Q: The target is the F1845 fimbrial protein of Escherichia coli.

Target sequence: MKKLAIMAAASMIFTVGSAQATFQASGTTGITTLTVTEECRVQVGNVTATLARSKLKDDTAIGVIGVTALGCNGLQAALQADPDNYDATNLYMTSRNHDKLNVKLKATDGSSWTYGNGVFYKTEGGNWGGHVGISVDGNQTDKPTGEYTLNLTGGYWTN

Starting minibinder: SDDDDEGEEVTEEEIFNMMQELQEAANDPNYKMSDEEYEQYKEFMRKVPKKYRKMAKGYVLPMLKEFRQ

A model of the two together, with the target as the first chain:
């Protein structure tokens, strides 16, 4: 009968298996490179001192600030003063009443550092451990008594 | 026995912590370094990684000299 012949031909078509998707390489390779380095970290010590007002003369030592720069792989260790601790010309300690005691910084090991615009930075890059002396800049024996502070944040300087 | 343990290098965090301890000692006008503390700092310095040894000596040796006078 005509219907059975048609169904037999159709059933021969249904033996197709499932297709499987495969990767076909047709492009280029992209390479992502990540270089992981040490972080340059600069620790700045706290200093406390007490001086009589009569001793606030030029070059009088206030203290020595411990500075530790690790992982700095050629980067220059730097100390940034808070905005309240410098102006265009001077670096100073500041009281609650906004009195200013001018100060200057110098590395005690004789290494070369540069000061400008509230930043004191080492001329040669790399790791460094030592002390930065803080001293009175000019005679200031007329300053009001009280607590004066200088806030320095450790970091690094790039040209 | 303890010498083997002393052969391991100190970490960056241990270096920072030791430096901070020395700074705090310098801030105390009554601080006196004991013989035991001095030997502990010397042993610590022996464990500083070679790449940090020059910088650590720059910080530590002047302070040890000051505290032992």
């Amino acid at each position: 009968m005509k219907k059975l012949a048609i169904m037999a031909a159709a059933s021969m078509i249904f033996t197709v298996g499932s297709a499987q998707a495969t990767f076909q390489a047709s492009g280029t390779t992209g390479i992502t490179t990540l270089t992981v380095t040490e972080e340059c970290r600069v620790q700045v010590g706290n200093v406390t001192a007490t001086l009589a007002r009569s001793k606030l003369k030029d070059d009088t030592a206030i203290g020595v600030i411990g500075v530790t720069a690790l992982g700095c792989n050629g980067l220059q260790a730097a100390l940034q003063a808070d905005p309240d601790n410098y102006d265009a010309t001077n670096l100073y300690m500041t009281s609650r009443n906004h009195d200013k005691l001018n100060v200057k910084l110098k590395a005690t090991d004789g290494s070369s550092w540069t000061y400008g615009n509230g930043v004191f930075y080492k001329t040669e890059g790399g790791n460094w451990g030592g002390h930065v002396g803080i001293s009175v800049d000019g005679n200031q024996t007329d300053k009001p008594t009280g607590e004066y502070t200088l806030n320095l944040t450790g970091g690094y300087w790039t040209n | 026995s303890d010498d083997d343990d002393e052969g391991e290098e100190v970490t960056e965090e241990e270096i920072f912590n030791m430096m901070q301890e020395l700074q705090e000692a310098a801030n105390d006008p009554n601080y006196k370094m004991s013989d035991e503390e001095y030997e502990q700092y010397k042993e610590f310095m022996r464990k500083v990684p070679k790449k940090y040894r020059k910088m650590a000596k720059g910080y530590v040796l002047p302070m040890l000299k000051e505290f032992r006078q």

A: Every gain, loss or lack of change described here is a computational estimate, as is every structure; none is measured.

Q: What happens with leucine in place of both Gln20 and Tyr52 in the binder?

A: Predicted binding is sharply reduced, and no reliable bound arrangement emerges. Gln20, in helix 1, only grazes the target's Gln43, while Tyr52, in a loop, rests against the target's Leu70 and Asn127. Losing the ring may matter more, but the replacements are not separated.

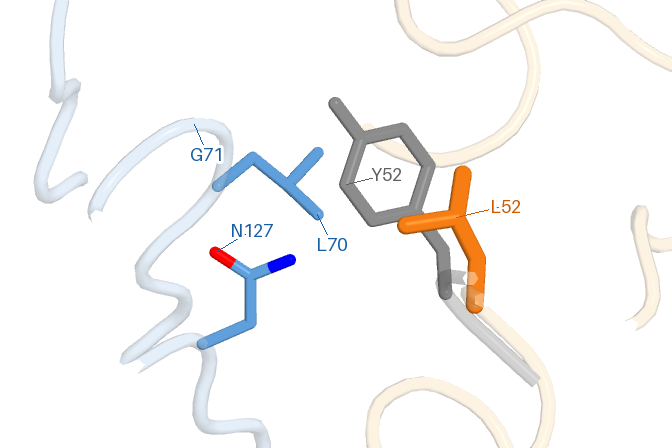
Leucine in place of Tyr52 near target Leu70 and Asn127, with old side chains gray, new ones orange and target residues blue. The close-ups each come from a single predicted structure, whose polar contacts are dashed; the text follows the consensus of the predictions, so the two can differ.

Q: And arginine in place of Glu12, with lysine in place of Glu66?

A: This variant outperforms the start in silico and becomes the current lead. Glu12, in helix 1, sits near the target's similarly charged Glu38. Arginine forms a salt bridge there and hydrogen bonds to the backbone of target Glu39 and Leu70. That plausibly explains the gain, since position 66 makes no lasting contact, though Lys66 may contribute.

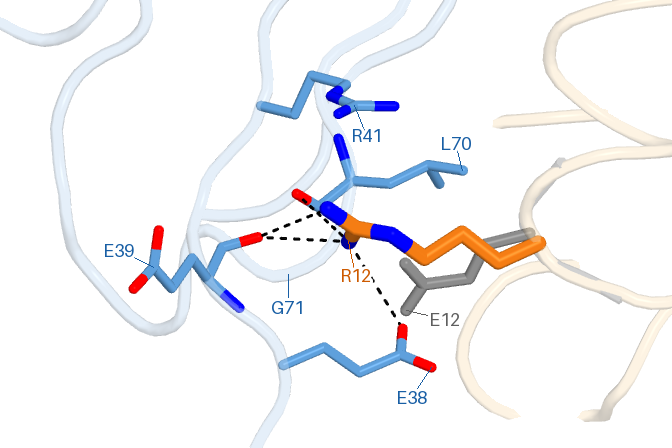
Arginine in place of Glu12, beside target Glu38, Glu39 and Leu70.

Q: Methionine in place of Phe16, and glutamate in place of Gln23?

A: The pair is computed to be highly unfavorable, leaving no dependable docking. Both sit in helix 1. Phe16 lies against target Arg41, Gln43, Thr68 and Leu70, while Gln23 hydrogen bonds to the backbone of target Asn46, Val64 and Gly66. Methionine lacks the broad ring, and glutamate lacks the amide's hydrogen bond donor.

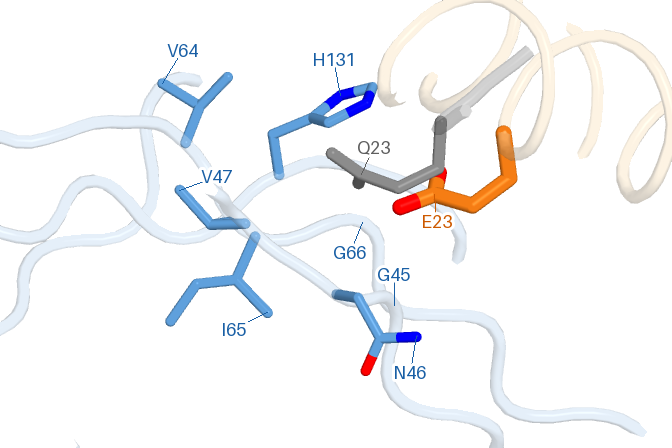
Glutamate in place of Gln23, near target Asn46, Val64 and Gly66.

Q: Threonine in place of Asn27, with phenylalanine in place of Tyr59?

A: The variant underperforms badly in silico. Asn27, in helix 1, bonds to the backbone of target Asn46 and Thr48 and touches Val47; threonine holds none of this. In helix 3, Phe59 keeps tyrosine's contacts, so suspicion falls on position 27, although the missing hydroxyl could matter.

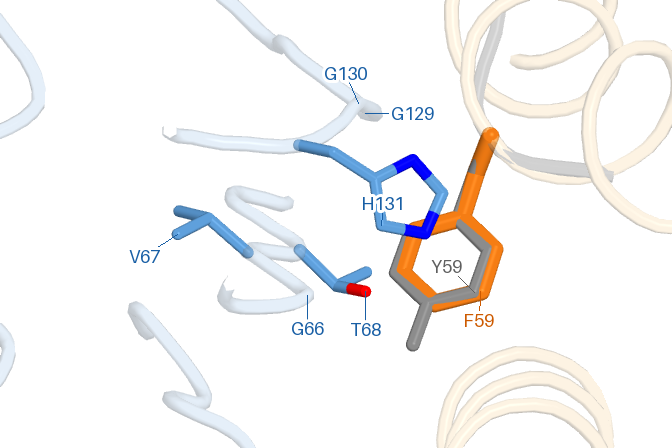
Phenylalanine in place of Tyr59, against target Gly66, Val67 and Gly129 to His131.

Q: Glutamate in place of Gln23 again, now with phenylalanine in place of Tyr52?

A: Predicted binding is greatly reduced, and the binder's placement is uncertain. Besides losing the amide at 23, it loses the hydroxyl through which the current lead's Tyr52 can hydrogen bond to target Glu38. Either loss could be responsible.

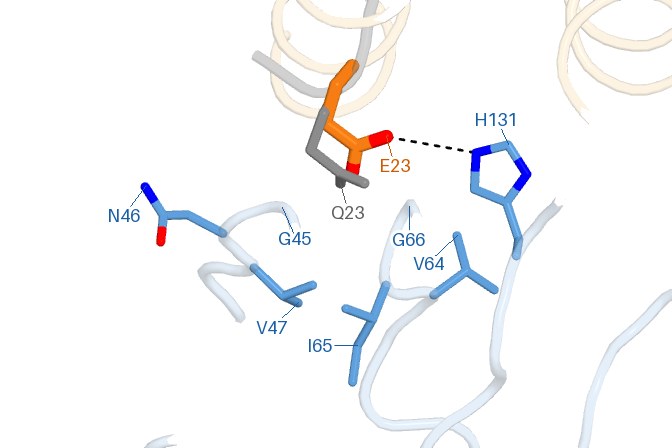
Glutamate in place of Gln23, with target Gly45 to Val47 and Val64 to Gly66.

Q: Proline in place of both Ile15 and Met19?

A: This is computed to be very unfavorable, with no credible complex. Ile15 covers target Leu70, and Met19 meets target Thr68. Proline cannot donate a backbone hydrogen bond, so it probably distorts helix 1 as well as removing that packing.

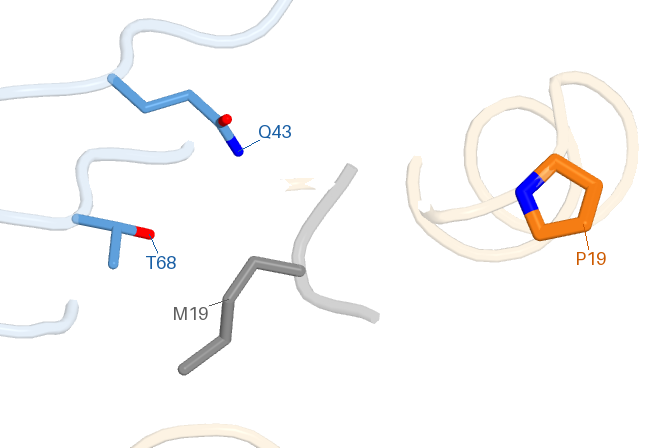
Proline in place of Met19, overlaid on the earlier design's pose near target Gln43 and Thr68.

Q: Glutamine in place of Met19, and serine in place of Asn27?

A: In silico, the variant falls far below the current lead. Gln19 adds hydrogen bonds to target Gln43, Gly66 and Thr68, but Ser27 only brushes target Asn46. The binder's Tyr59 also loses its backbone bond to target Gly129 and its contact with Val67. The new bonds apparently do not repay these losses.

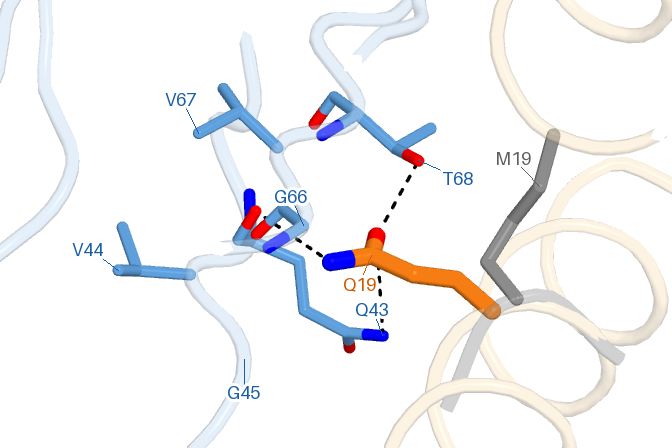
Glutamine in place of Met19, among target Gln43, Gly66, Val67 and Thr68.

Q: Isoleucine in place of Ala56 alone?

A: Predicted binding is reduced. Ala56, in helix 3, makes no persistent contact, and isoleucine scarcely reaches target Thr68 and Leu70. Meanwhile, binder Met55 loses target Leu70, and binder Tyr59 loses target Gly66 and Val67. The added bulk may nudge the helix out of position.

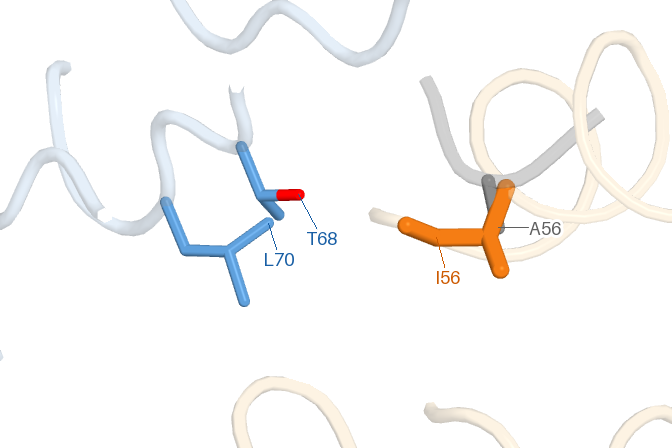
Isoleucine in place of Ala56, near target Thr68 and Leu70.

Q: Serine in place of Ala26, with tryptophan in place of Tyr52?

A: The combination is computed to be favorable and becomes the current lead. Position 26, in helix 1, has no stable target contact either way. Trp52 keeps target Leu70 but gives up Asn127 and the bond to Glu38, while binder Gln23 trades its bond to target Asn46 for packing. The larger ring may cover leucine better, but the contacts do not clearly explain the gain.

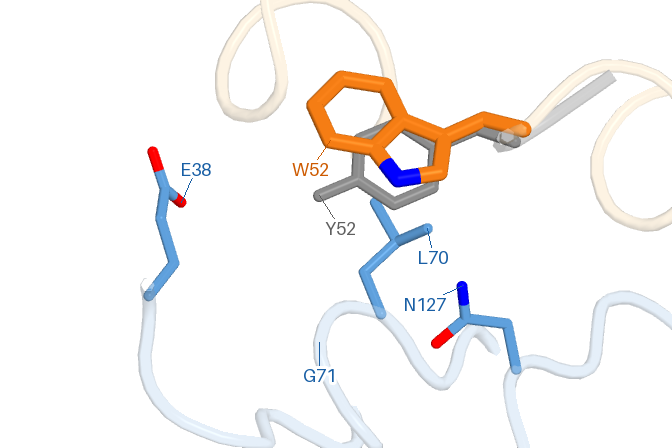
Tryptophan in place of Tyr52, near target Glu38, Leu70 and Asn127.

Q: Lysine in place of Phe16, and isoleucine in place of Met55?

A: The variant underperforms severely in silico, without a trustworthy bound position. Lysine swaps the ring for a positive charge near target Arg41. Met55, in helix 3, lies along target Leu70 and Asn127 to Gly129, where branched isoleucine may fit poorly. Their effects cannot be separated.

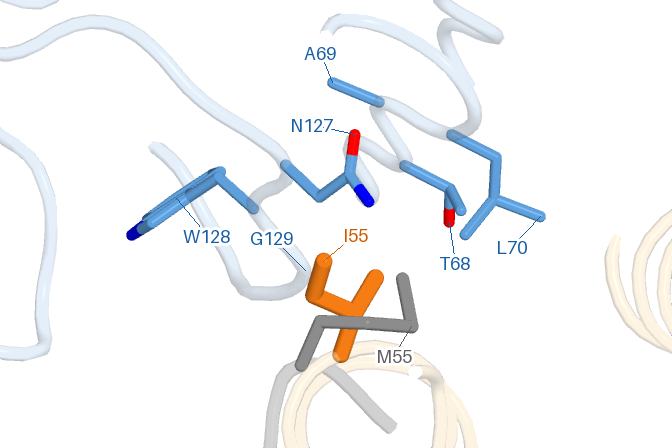
Isoleucine in place of Met55, near target Leu70 and Asn127 to Gly129.

Q: Tryptophan in place of Glu13, with threonine in place of Gln23?

A: Predicted binding is much reduced, and the docking is unresolved. Glu13, in helix 1, forms a salt bridge with target Arg41 that tryptophan cannot make. Threonine is probably too short to reach target Val64 and Gly66 as glutamine does.

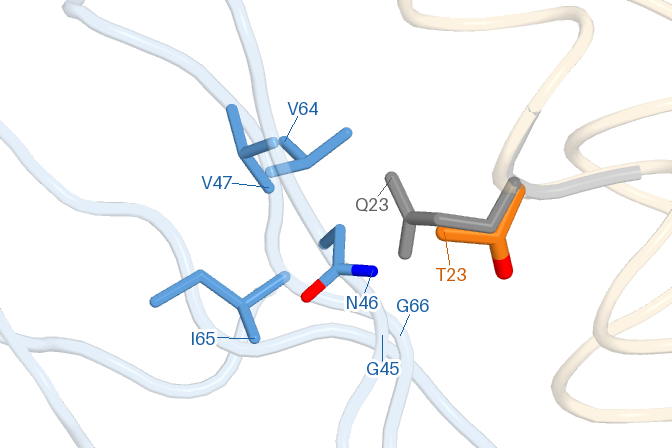
Threonine in place of Gln23, overlaid on the earlier design's pose near target Gly45, Val64 and Gly66.

Q: Just isoleucine in place of Glu13?

A: This replacement is computed to be strongly unfavorable by itself, again with no convincing complex. That suggests the charge pairing with target Arg41 is an anchor for which a hydrophobic side chain cannot substitute.

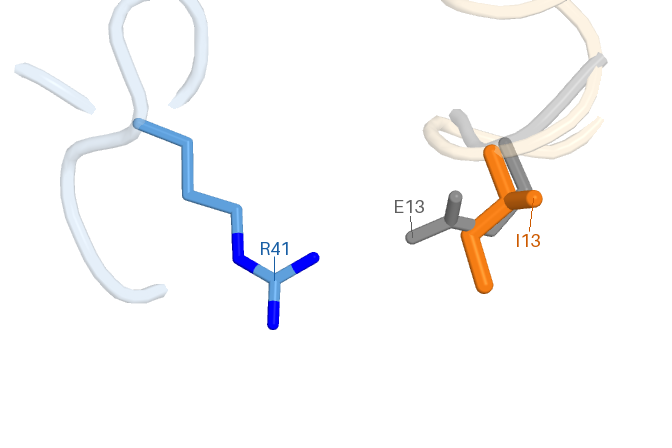
Isoleucine in place of Glu13, beside target Arg41.

Q: Glutamate in place of Arg12, and histidine in place of Tyr59?

A: The variant trails far behind in silico and finds no assured placement. Glutamate restores the like charge near target Glu38. Histidine offers a smaller, more polar ring to target Gly66, Val67 and Gly129 to His131. The starting design docks with Glu12, so histidine probably adds damage.

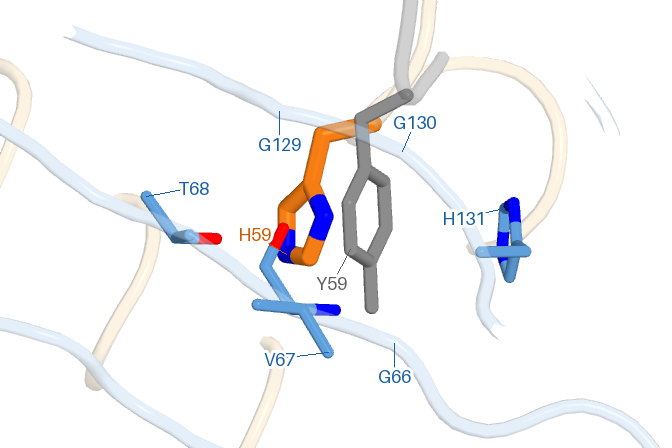
Histidine in place of Tyr59, near target Gly66, Val67 and Gly129 to His131.

Q: Alanine in place of Met55?

A: Predicted binding is improved, making this the current lead. Alanine keeps target Asn127 and Trp128 while releasing Leu70 and Gly129. The binder's Lys51, in a loop, takes over the salt bridge to target Glu38 from Arg12, which now lies against target Arg41 despite their like charges. A small side chain may let the binder settle more comfortably.

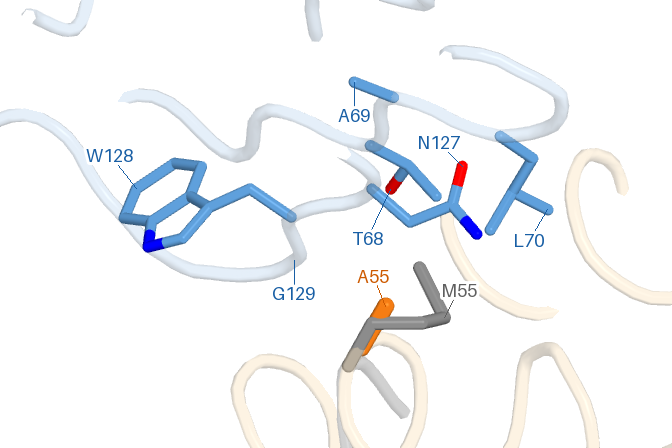
Alanine in place of Met55, near target Leu70, Asn127 and Trp128.

Q: Glutamate in place of both Phe16 and Gln23?

A: Together they are computed to be markedly unfavorable. Glu16 gains a salt bridge to target Arg41 but loses Thr68 and the backbone bond to Gln43. Glu23 retains only target Gly45, and binder Asn27 loses its hold too. The new charge pair seems a poor trade for those backbone bonds.

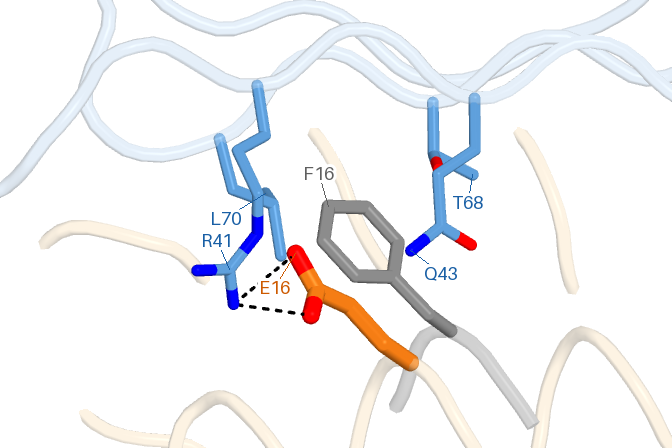
Glutamate in place of Phe16, among target Arg41, Gln43, Thr68 and Leu70.

Q: Leucine in place of Ala55?

A: It underperforms by a wide margin in silico. Leucine regains target Leu70 and Gly129, and binder Arg12 pairs with target Glu38 again, though it stops packing against Leu70. The contacts alone do not explain the drop. The site may be tight, suiting alanine and tolerating flexible methionine but not branched bulk.

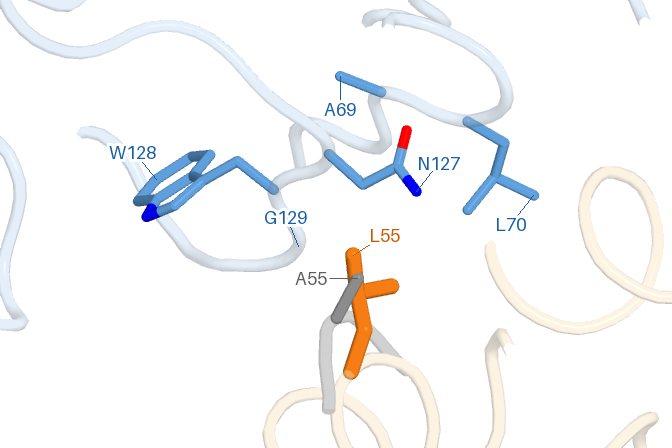
Leucine in place of Ala55, against target Leu70 and Asn127 to Gly129.

Q: Tyrosine in place of Gln23, with histidine in place of Gly58?

A: Predicted binding is heavily reduced. Tyr23 spreads onto target Ile65 and His131 but loses the bond to Gly66. In helix 3, where glycine only skims the target, His58 bonds to target Asp109 and Gly129. However, binder Asn27 loses its contacts with target Asn46 to Thr48, perhaps because the added bulk displaces it.

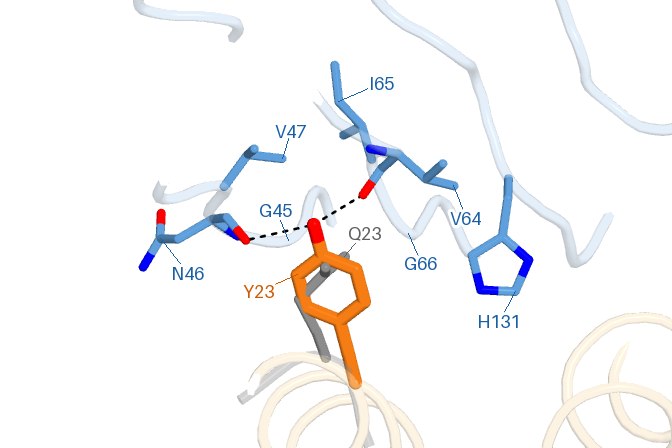
Tyrosine in place of Gln23, among target Gly45, Asn46, Val64 to Gly66 and His131.

Q: Which design is best overall?

A: The Ala55 variant, which also carries Arg12, Ser26, Trp52 and Lys66. It far outperforms the start in silico, and its interface is predicted with confidence.

Final sequence: SDDDDEGEEVTREEIFNMMQELQEASNDPNYKMSDEEYEQYKEFMRKVPKKWRKAAKGYVLPMLKKFRQ

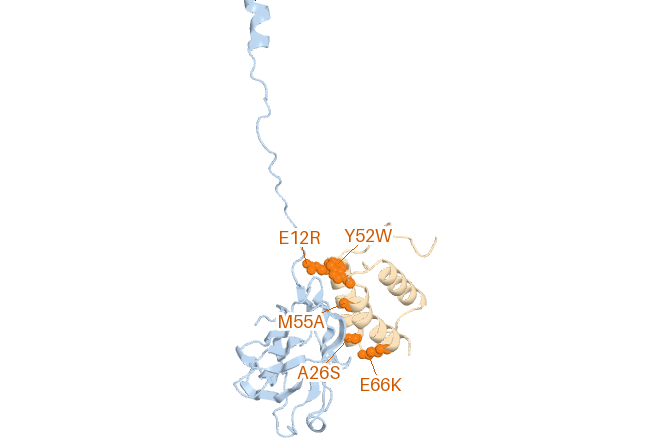
The final complex, with the target pale blue, the binder pale orange and side chains that differ from the start as orange spheres.

Q: What does this target want from a binder?

A: Along binder helix 1, the predictions favor arginine at 12, an acid at 13 facing target Arg41, and hydrophobic packing from Ile15, Phe16 and Met19 around target Thr68 and Leu70. They also favor amides at 23 and 27 that bond to the target's exposed backbone.

Further along the binder, they favor Lys51 near target Glu38, a large aromatic at 52 over target Leu70, small residues at 55 and 56, and Tyr59 along target Gly129 to His131, with Met63 also touching His131. The evidence is firmest at 13, 55 and 56, which are changed singly.

They disfavor prolines in helix 1, a hydrophobic residue at 13, branched bulk at 55 or 56, and new contacts gained at the expense of existing backbone hydrogen bonds.